# A nanobody against Patulibacter pyridoxamine 5'-phosphate oxidase

Target sequence (possibly one domain of the enzyme): MSTSLDGRPAELLTGVNFATVVTQDPDGRPHASVAWVHTDGTSVLLNSAEGRRWPRQLRDRGEALVVVRSEENPYEYVEIRARLVEDTHEGAREQIDELSHKYLGKDYPFLQPGEQRIRFGLAPTEVAHRGG

Starting nanobody: QVQLQESGGGLVQAGGSLRLSCVASGRTLSFDVLVWFRQAPGKERKFVAAIVIKVAFYAESVKGRFTISRDNAKNTVHLQMNSLKPEDTAVYYCHSEDVPRGEEYWGKGTQVTVSS

Folding the sequences together gives this model.
Amino acid sequence: MSTSLDGRPAELLTGVNFATVVTQDPDGRPHASVAWVHTDGTSVLLNSAEGRRWPRQLRDRGEALVVVRSEENPYEYVEIRARLVEDTHEGAREQIDELSHKYLGKDYPFLQPGEQRIRFGLAPTEVAHRGG
Amino acid sequence: QVQLQESGGGLVQAGGSLRLSCVASGRTLSFDVLVWFRQAPGKERKFVAAIVIKVAFYAESVKGRFTISRDNAKNTVHLQMNSLKPEDTAVYYCHSEDVPRGEEYWGKGTQVTVSS
């Protein structure tokens, strides 16, 4: 097991692949959500909005499981256990636009009036690459 | 169509063990969120254990006693229940969620009864 986001795990996070973000309620039950993802080589980078379940659960526990499956090879994926280390509204609007360019090729088109975006950085505690 | 079928329930004395199985048909569950729930008579259905790929999650009341695992070759998820207590008596349900499609599936349940 590794804590490094380099090599093939980093390629999966920087590529156009979707993340499954697994957070837990107070009883420990996991809930899974699909999200856009990126990495700067040290952290898992995620974006969300205030009022949603998975940001609330992530904040409550300070940790999540992030799974990124290759869109090119459905048997290849990376599992990342990670701790929340950055949680801020600063730069969150810019980050969602950057993610939107990666996935849609344009600025984020779904921003609602009054919506407050959140920028999350998660530090990996375990990284496992499978099926590669 | 996806179908889930539980087995392995029964009557057991306190301190005993049971192993529940849930077999899926209609699709491979490798990336689904697989959950065991239980429901005692007149109570709400409660979370017991889950597995997401290879990572297990447990309700506090069962940690150290129950172990969830999967057998991908048989498209089966298991719940090994050790050190059973009368309060573990319930119908146990297998549940699967295909996260990208938002589809979820429930088994019909298997009764576990723990006598003192």

The site lay mostly on the target's strands. Binder F37, F47 and A50 met the target's G28–P30 stretch, while F31 in CDR1 lay against target R69 and Y77. CDR2 reached target V22, Q24, P30, L65, Y77, E79, R81 and R130, and V99 in CDR3 touched target A32. Numbering is sequential along each chain rather than by an antibody scheme.

All structures and binding changes here were predicted, not measured. Each step was compared with the best design so far, called the parent sequence.

## 1. F57W

The predicted verdict on F57W was a large loss. Binder F57, in CDR2, had rested against target V22, Q24 and P30. Tryptophan keeps the aromatic character and adds bulk, but the variant had no reliable placement on the target, leaving the cause unclear.

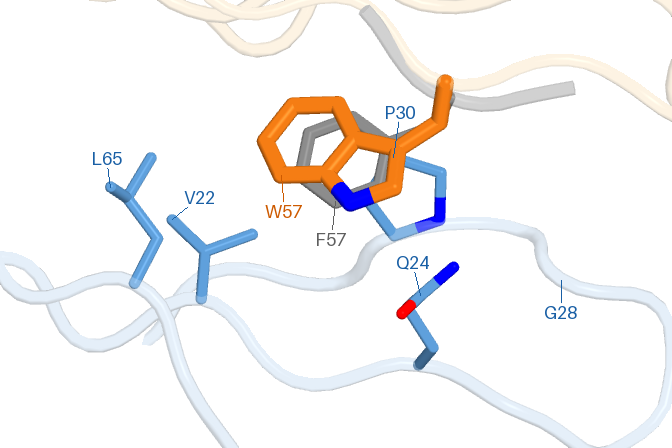
F57W beside target V22, Q24, P30 and L65, with the old side chain gray, the new one orange and target residues blue. Only one of the repeated predictions is pictured each time, with dashes for its possible hydrogen bonds; some don't hold up in repeat predictions, and the text doesn't count them.

## 2. F31D and F57K

Together, F31D and F57K sharply weakened predicted binding. Two binder rings became charged side chains: one had lain against target R69 and Y77, the other against V22, Q24 and P30. No dependable complex emerged. Aspartate could in principle pair with arginine, but the lost aromatic surface may have mattered more.

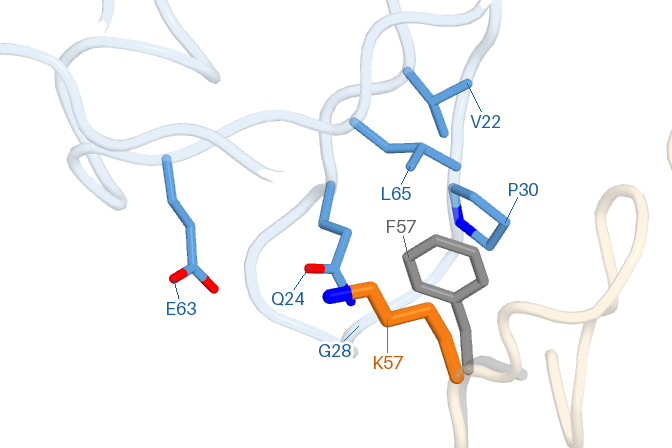
F57K, overlaid on the parent's pose, near target V22, Q24, P30, E63 and L65.

## 3. F31D and F57P

With F31D and F57P, the modelled grip was far looser than before. The same two rings were removed, and the binding mode was again uncertain. Proline offers little reach and can disturb a strand's backbone, though its effect could not be separated from that of F31D.

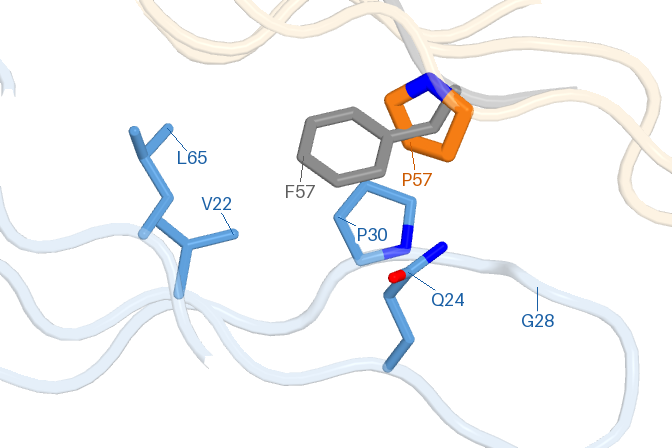
F57P, overlaid on the parent's pose, near target V22, Q24, P30 and L65.

## 4. V33L and G102Q

For V33L with G102Q, binding was expected to rise. Binder V33, in CDR1, had only grazed target P30 and A32, whereas the longer leucine settled against P30. Position 102 in CDR3 made no lasting target contact as either residue. Better nonpolar packing is a plausible explanation, although neither substitution was tested alone. Both entered the parent sequence.

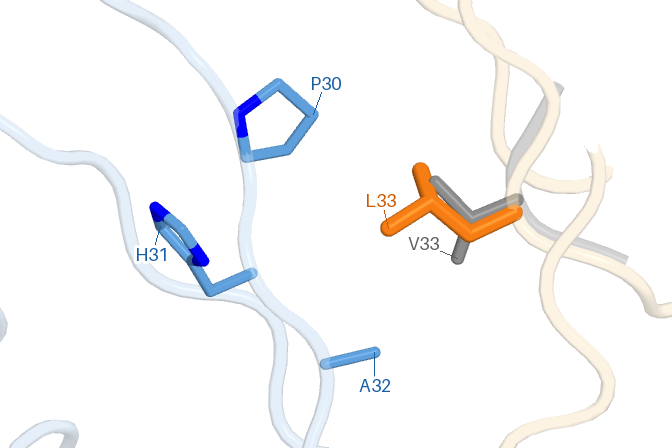
V33L beside target P30, H31 and A32.

## 5. V99F

Predicted binding strength for V99F was lower than for the parent sequence. Binder V99 had touched target A32 and S33. Phenylalanine kept A32 and reached T20 and V34, but gave up S33, and binder V52 lost contact with target L65. The ring may have gained its reach at the expense of the surrounding fit.

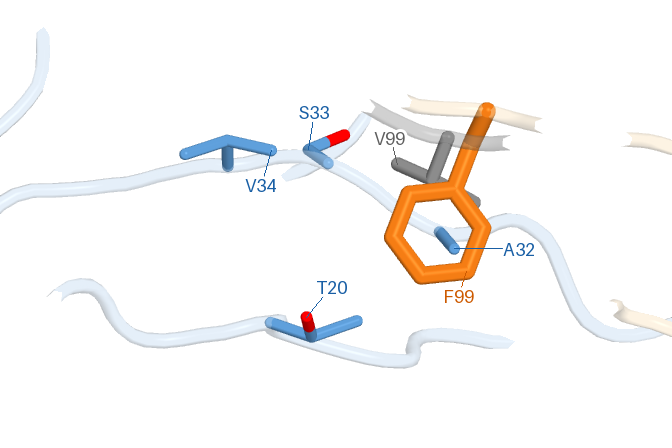
V99F beside target T20, A32, S33 and V34.

## 6. F57I and Y58R

The variant carrying F57I and Y58R was predicted to bind much more loosely. Isoleucine replaced the ring lying on target V22, Q24 and P30, and arginine replaced a CDR2 tyrosine that only brushed target D27. The chance of a charge pair with D27 did not yield a credible complex. Either substitution could have been responsible.

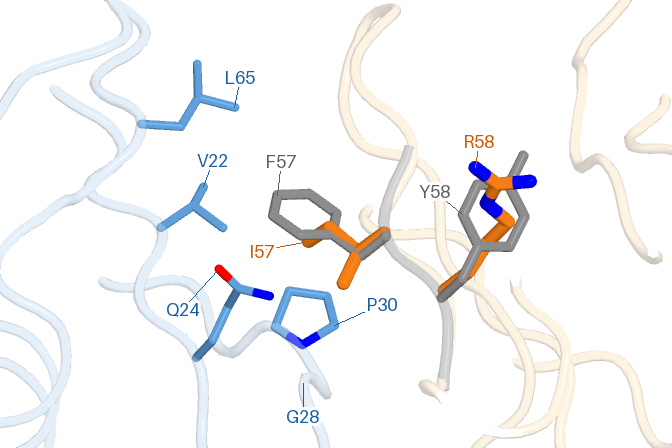
F57I and Y58R, overlaid on the parent's pose, with target V22, Q24, P30 and L65.

## 7. V52E

V52E was judged a large predicted loss. Binder V52, in CDR2, had nestled against target V22 and L65, and the glutamate variant found no convincing position. Burying a carboxylate between hydrocarbon side chains would cost it water without supplying a partner, which likely explains the result.

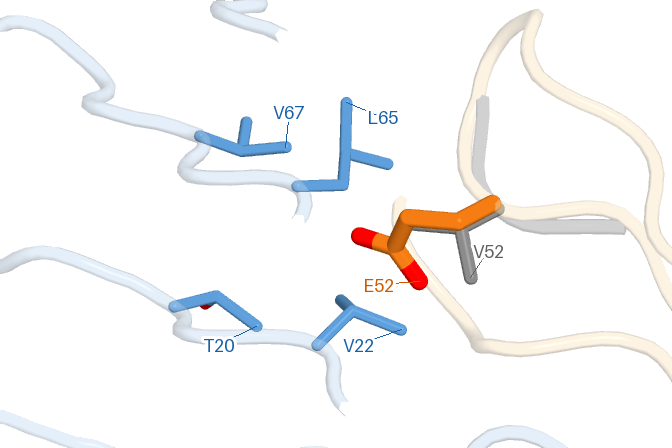
V52E near target T20, V22, L65 and V67.

## 8. V99L

V99L weakened modelled binding. Leucine kept the contact with target A32 but lost the one with S33. Like phenylalanine, it was hydrophobic and larger than valine, suggesting that a compact side chain branched near the backbone suited this spot better.

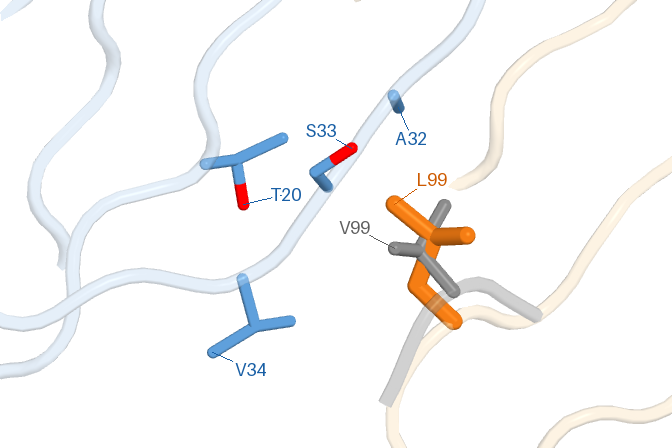
V99L beside target T20, A32, S33 and V34.

## 9. F57W

The F57W variant's predicted grip was tighter than before. Tryptophan kept the contacts with target V22, Q24 and P30 and extended to L65. Binder L33 also gained target H31, while binder V52 lost V22. The broader ring plausibly covered this largely nonpolar patch more fully.

The same substitution had fared badly in step 1, before V33L and G102Q were present. Its value therefore appeared to depend on the background, perhaps because L33 and W57 both leaned on target P30. W57 was carried forward.

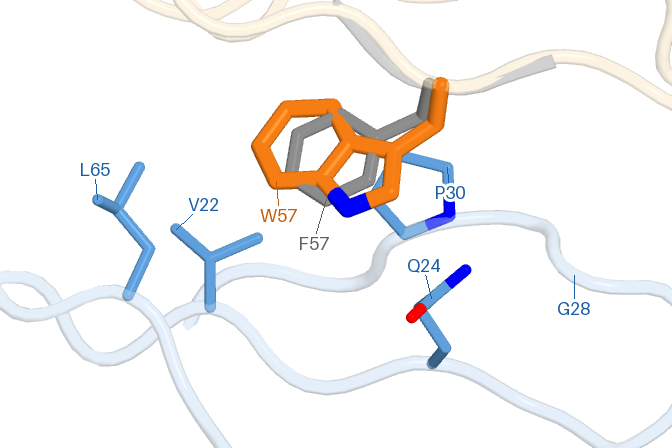
F57W beside target V22, Q24, P30 and L65.

## 10. V55I

For V55I, binding was expected to fall steeply. Valine and isoleucine at this CDR2 position both touched target L65 and R81, so the contacts did not explain the drop. There may have been little room for an extra carbon.

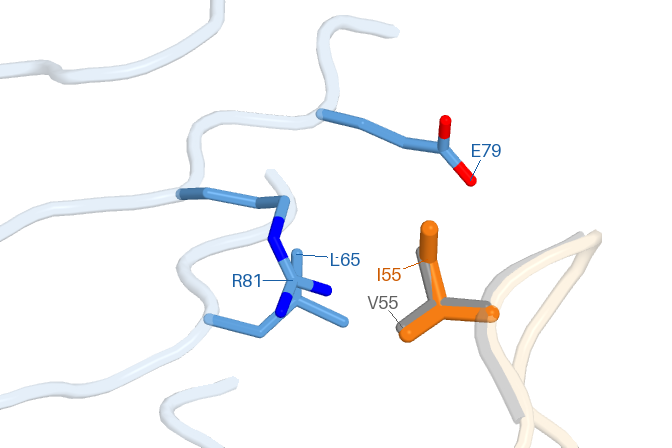
V55I beside target L65, E79 and R81.

## 11. I53K and V55D

Computed binding strength with I53K and V55D was far below that of the parent sequence. In CDR2, I53 had lain against target V67, Y77 and E79, and V55 against L65 and R81. The new charges looked complementary to E79 and R81, yet no trustworthy arrangement resulted. Close nonpolar fit was probably worth more here than possible salt bridges.

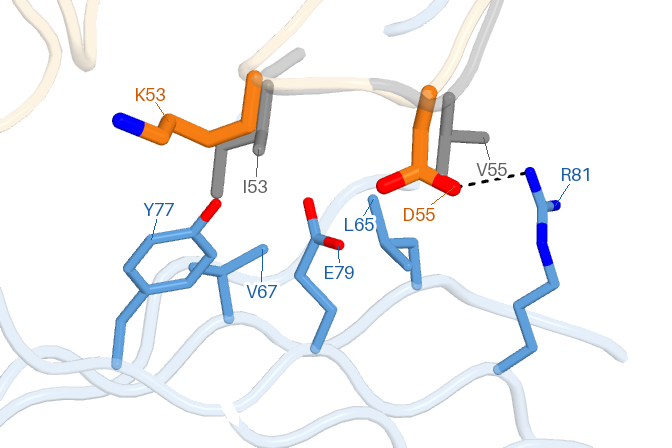
I53K and V55D near target L65, V67, Y77, E79 and R81.

## 12. P100V

With P100V, the nanobody was predicted to bind more tightly. The CDR3 proline had only skimmed target V34, whereas valine met target F18. Elsewhere, binder L33 gained target A32, binder V99 gained V34, and binder D98 formed a salt bridge with target R69. Removing proline's backbone constraint may have let the loop settle while adding a hydrophobic contact. V100 joined the parent sequence.

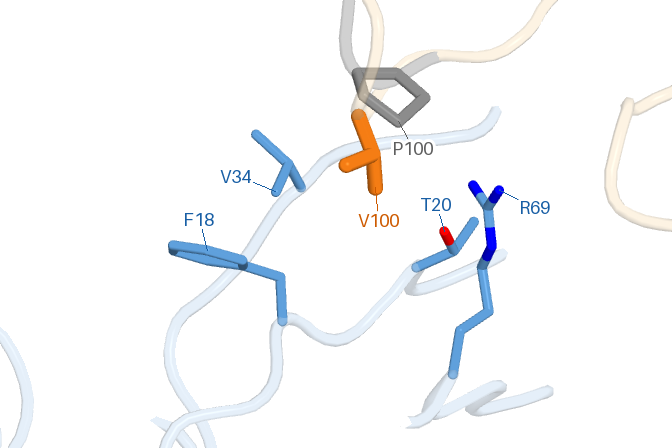
P100V beside target F18, T20, V34 and R69.

## 13. V99P

The computed verdict on V99P was a large loss. Proline kept target A32 and S33 but lost V34, which binder V100 picked up. The salt bridge between binder D98 and target R69 disappeared. Proline probably reshaped the loop, so small size alone seemed insufficient at position 99.

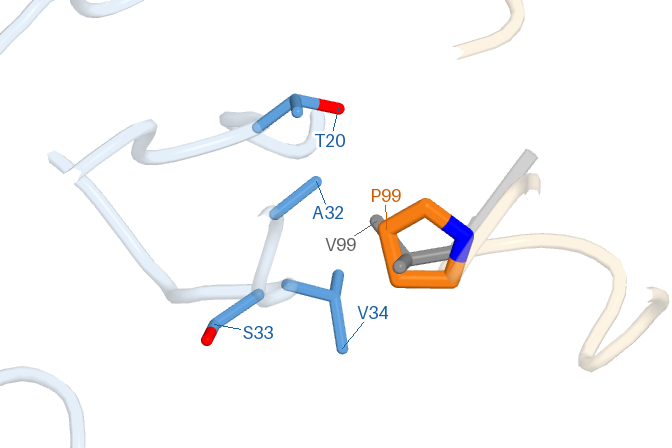
V99P beside target T20, A32, S33 and V34.

## 14. E97Y

E97Y greatly weakened predicted binding. Binder E97, in CDR3, had no persistent target contact, and tyrosine added one with target A32. However, binder D98 lost its salt bridge to target R69. Binder R101 also moved away from R69, but easing that like-charge approach did not compensate. The bulky ring may have displaced the loop.

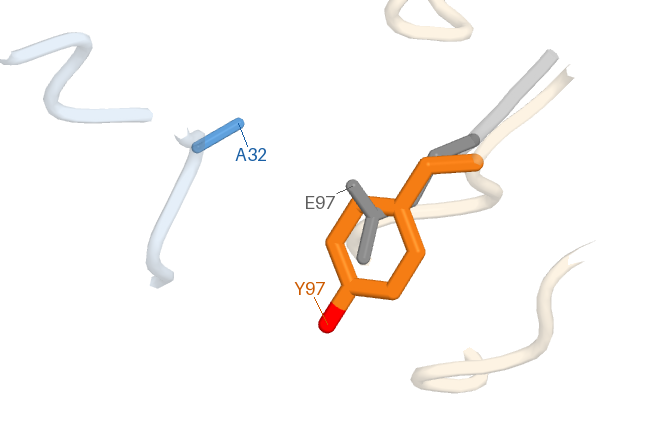
E97Y beside target A32.

## 15. W57A and V100E

With W57A and V100E, the expected grip was much looser than before. Alanine removed the ring spanning target V22, Q24, P30 and L65, while glutamate put a charge where valine had met target F18. The complex could not be placed with confidence. Both substitutions removed hydrophobic surface, and their costs could not be separated.

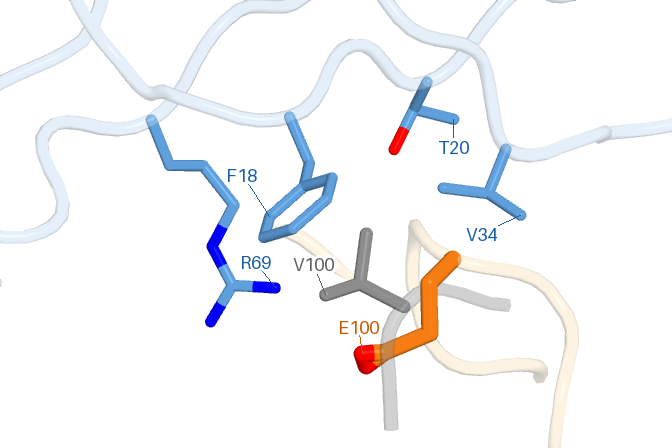
V100E, overlaid on the parent's pose, near target F18, T20, V34 and R69.

## 16. W57I and R101Y

For W57I with R101Y, binding was predicted to fall sharply. Tyrosine removed a CDR3 positive charge near target R69, while isoleucine replaced the broad ring over target V22, Q24, P30 and L65. No well-defined complex resulted. Losing the ring was a likely cause, but R101Y was never tested alone.

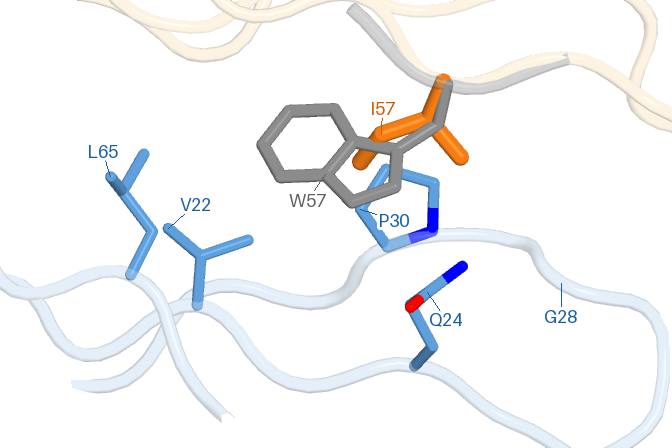
W57I, overlaid on the parent's pose, near target V22, Q24, P30 and L65.

## The final design

The best design came from step 12 and carried V33L, F57W, P100V and G102Q. It had a confidently modelled interface and was predicted to bind far better than the start.

Final sequence: QVQLQESGGGLVQAGGSLRLSCVASGRTLSFDLLVWFRQAPGKERKFVAAIVIKVAWYAESVKGRFTISRDNAKNTVHLQMNSLKPEDTAVYYCHSEDVVRQEEYWGKGTQVTVSS

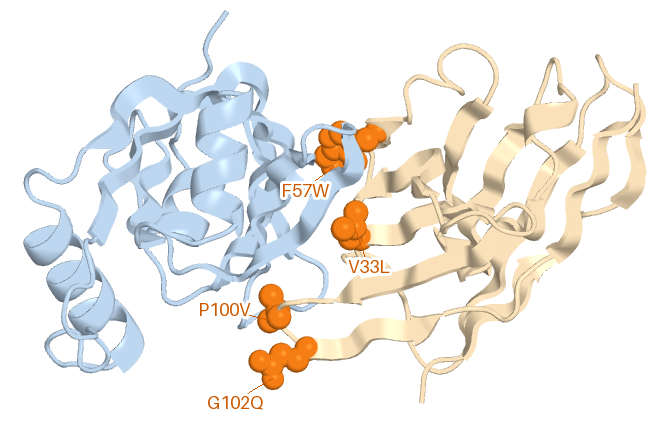
The final complex, with the target pale blue, the binder pale orange and side chains that differ from the start as orange spheres.

## What this target wants

The predictions favored close nonpolar coverage of target V22, P30 and L65. Binder position 57 did best as tryptophan once L33 and Q102 were present, with L33 lying along target P30–A32. Every non-aromatic replacement at 57 fared badly, though each came with a second substitution. Binder F37, F47 and A50 covered target G28–P30 but were never varied.

In CDR2, the favored designs kept V52 and V55 against target L65, and I53 against V67, Y77 and E79. They also kept binder F31 against target R69 and Y77. In CDR3, the predictions preferred valine at 99 over target A32–V34 and valine at 100 against target F18, in a loop that let binder D98 pair with target R69.

The predictions argued against charges in place of hydrophobic contacts, extra bulk at binder 55 or 99, tyrosine at 97 and proline at 99 or 100. Two like-charge approaches remained, binder K54 near target R130 and binder R101 near target R69, and whether relieving either alone would help was left untested.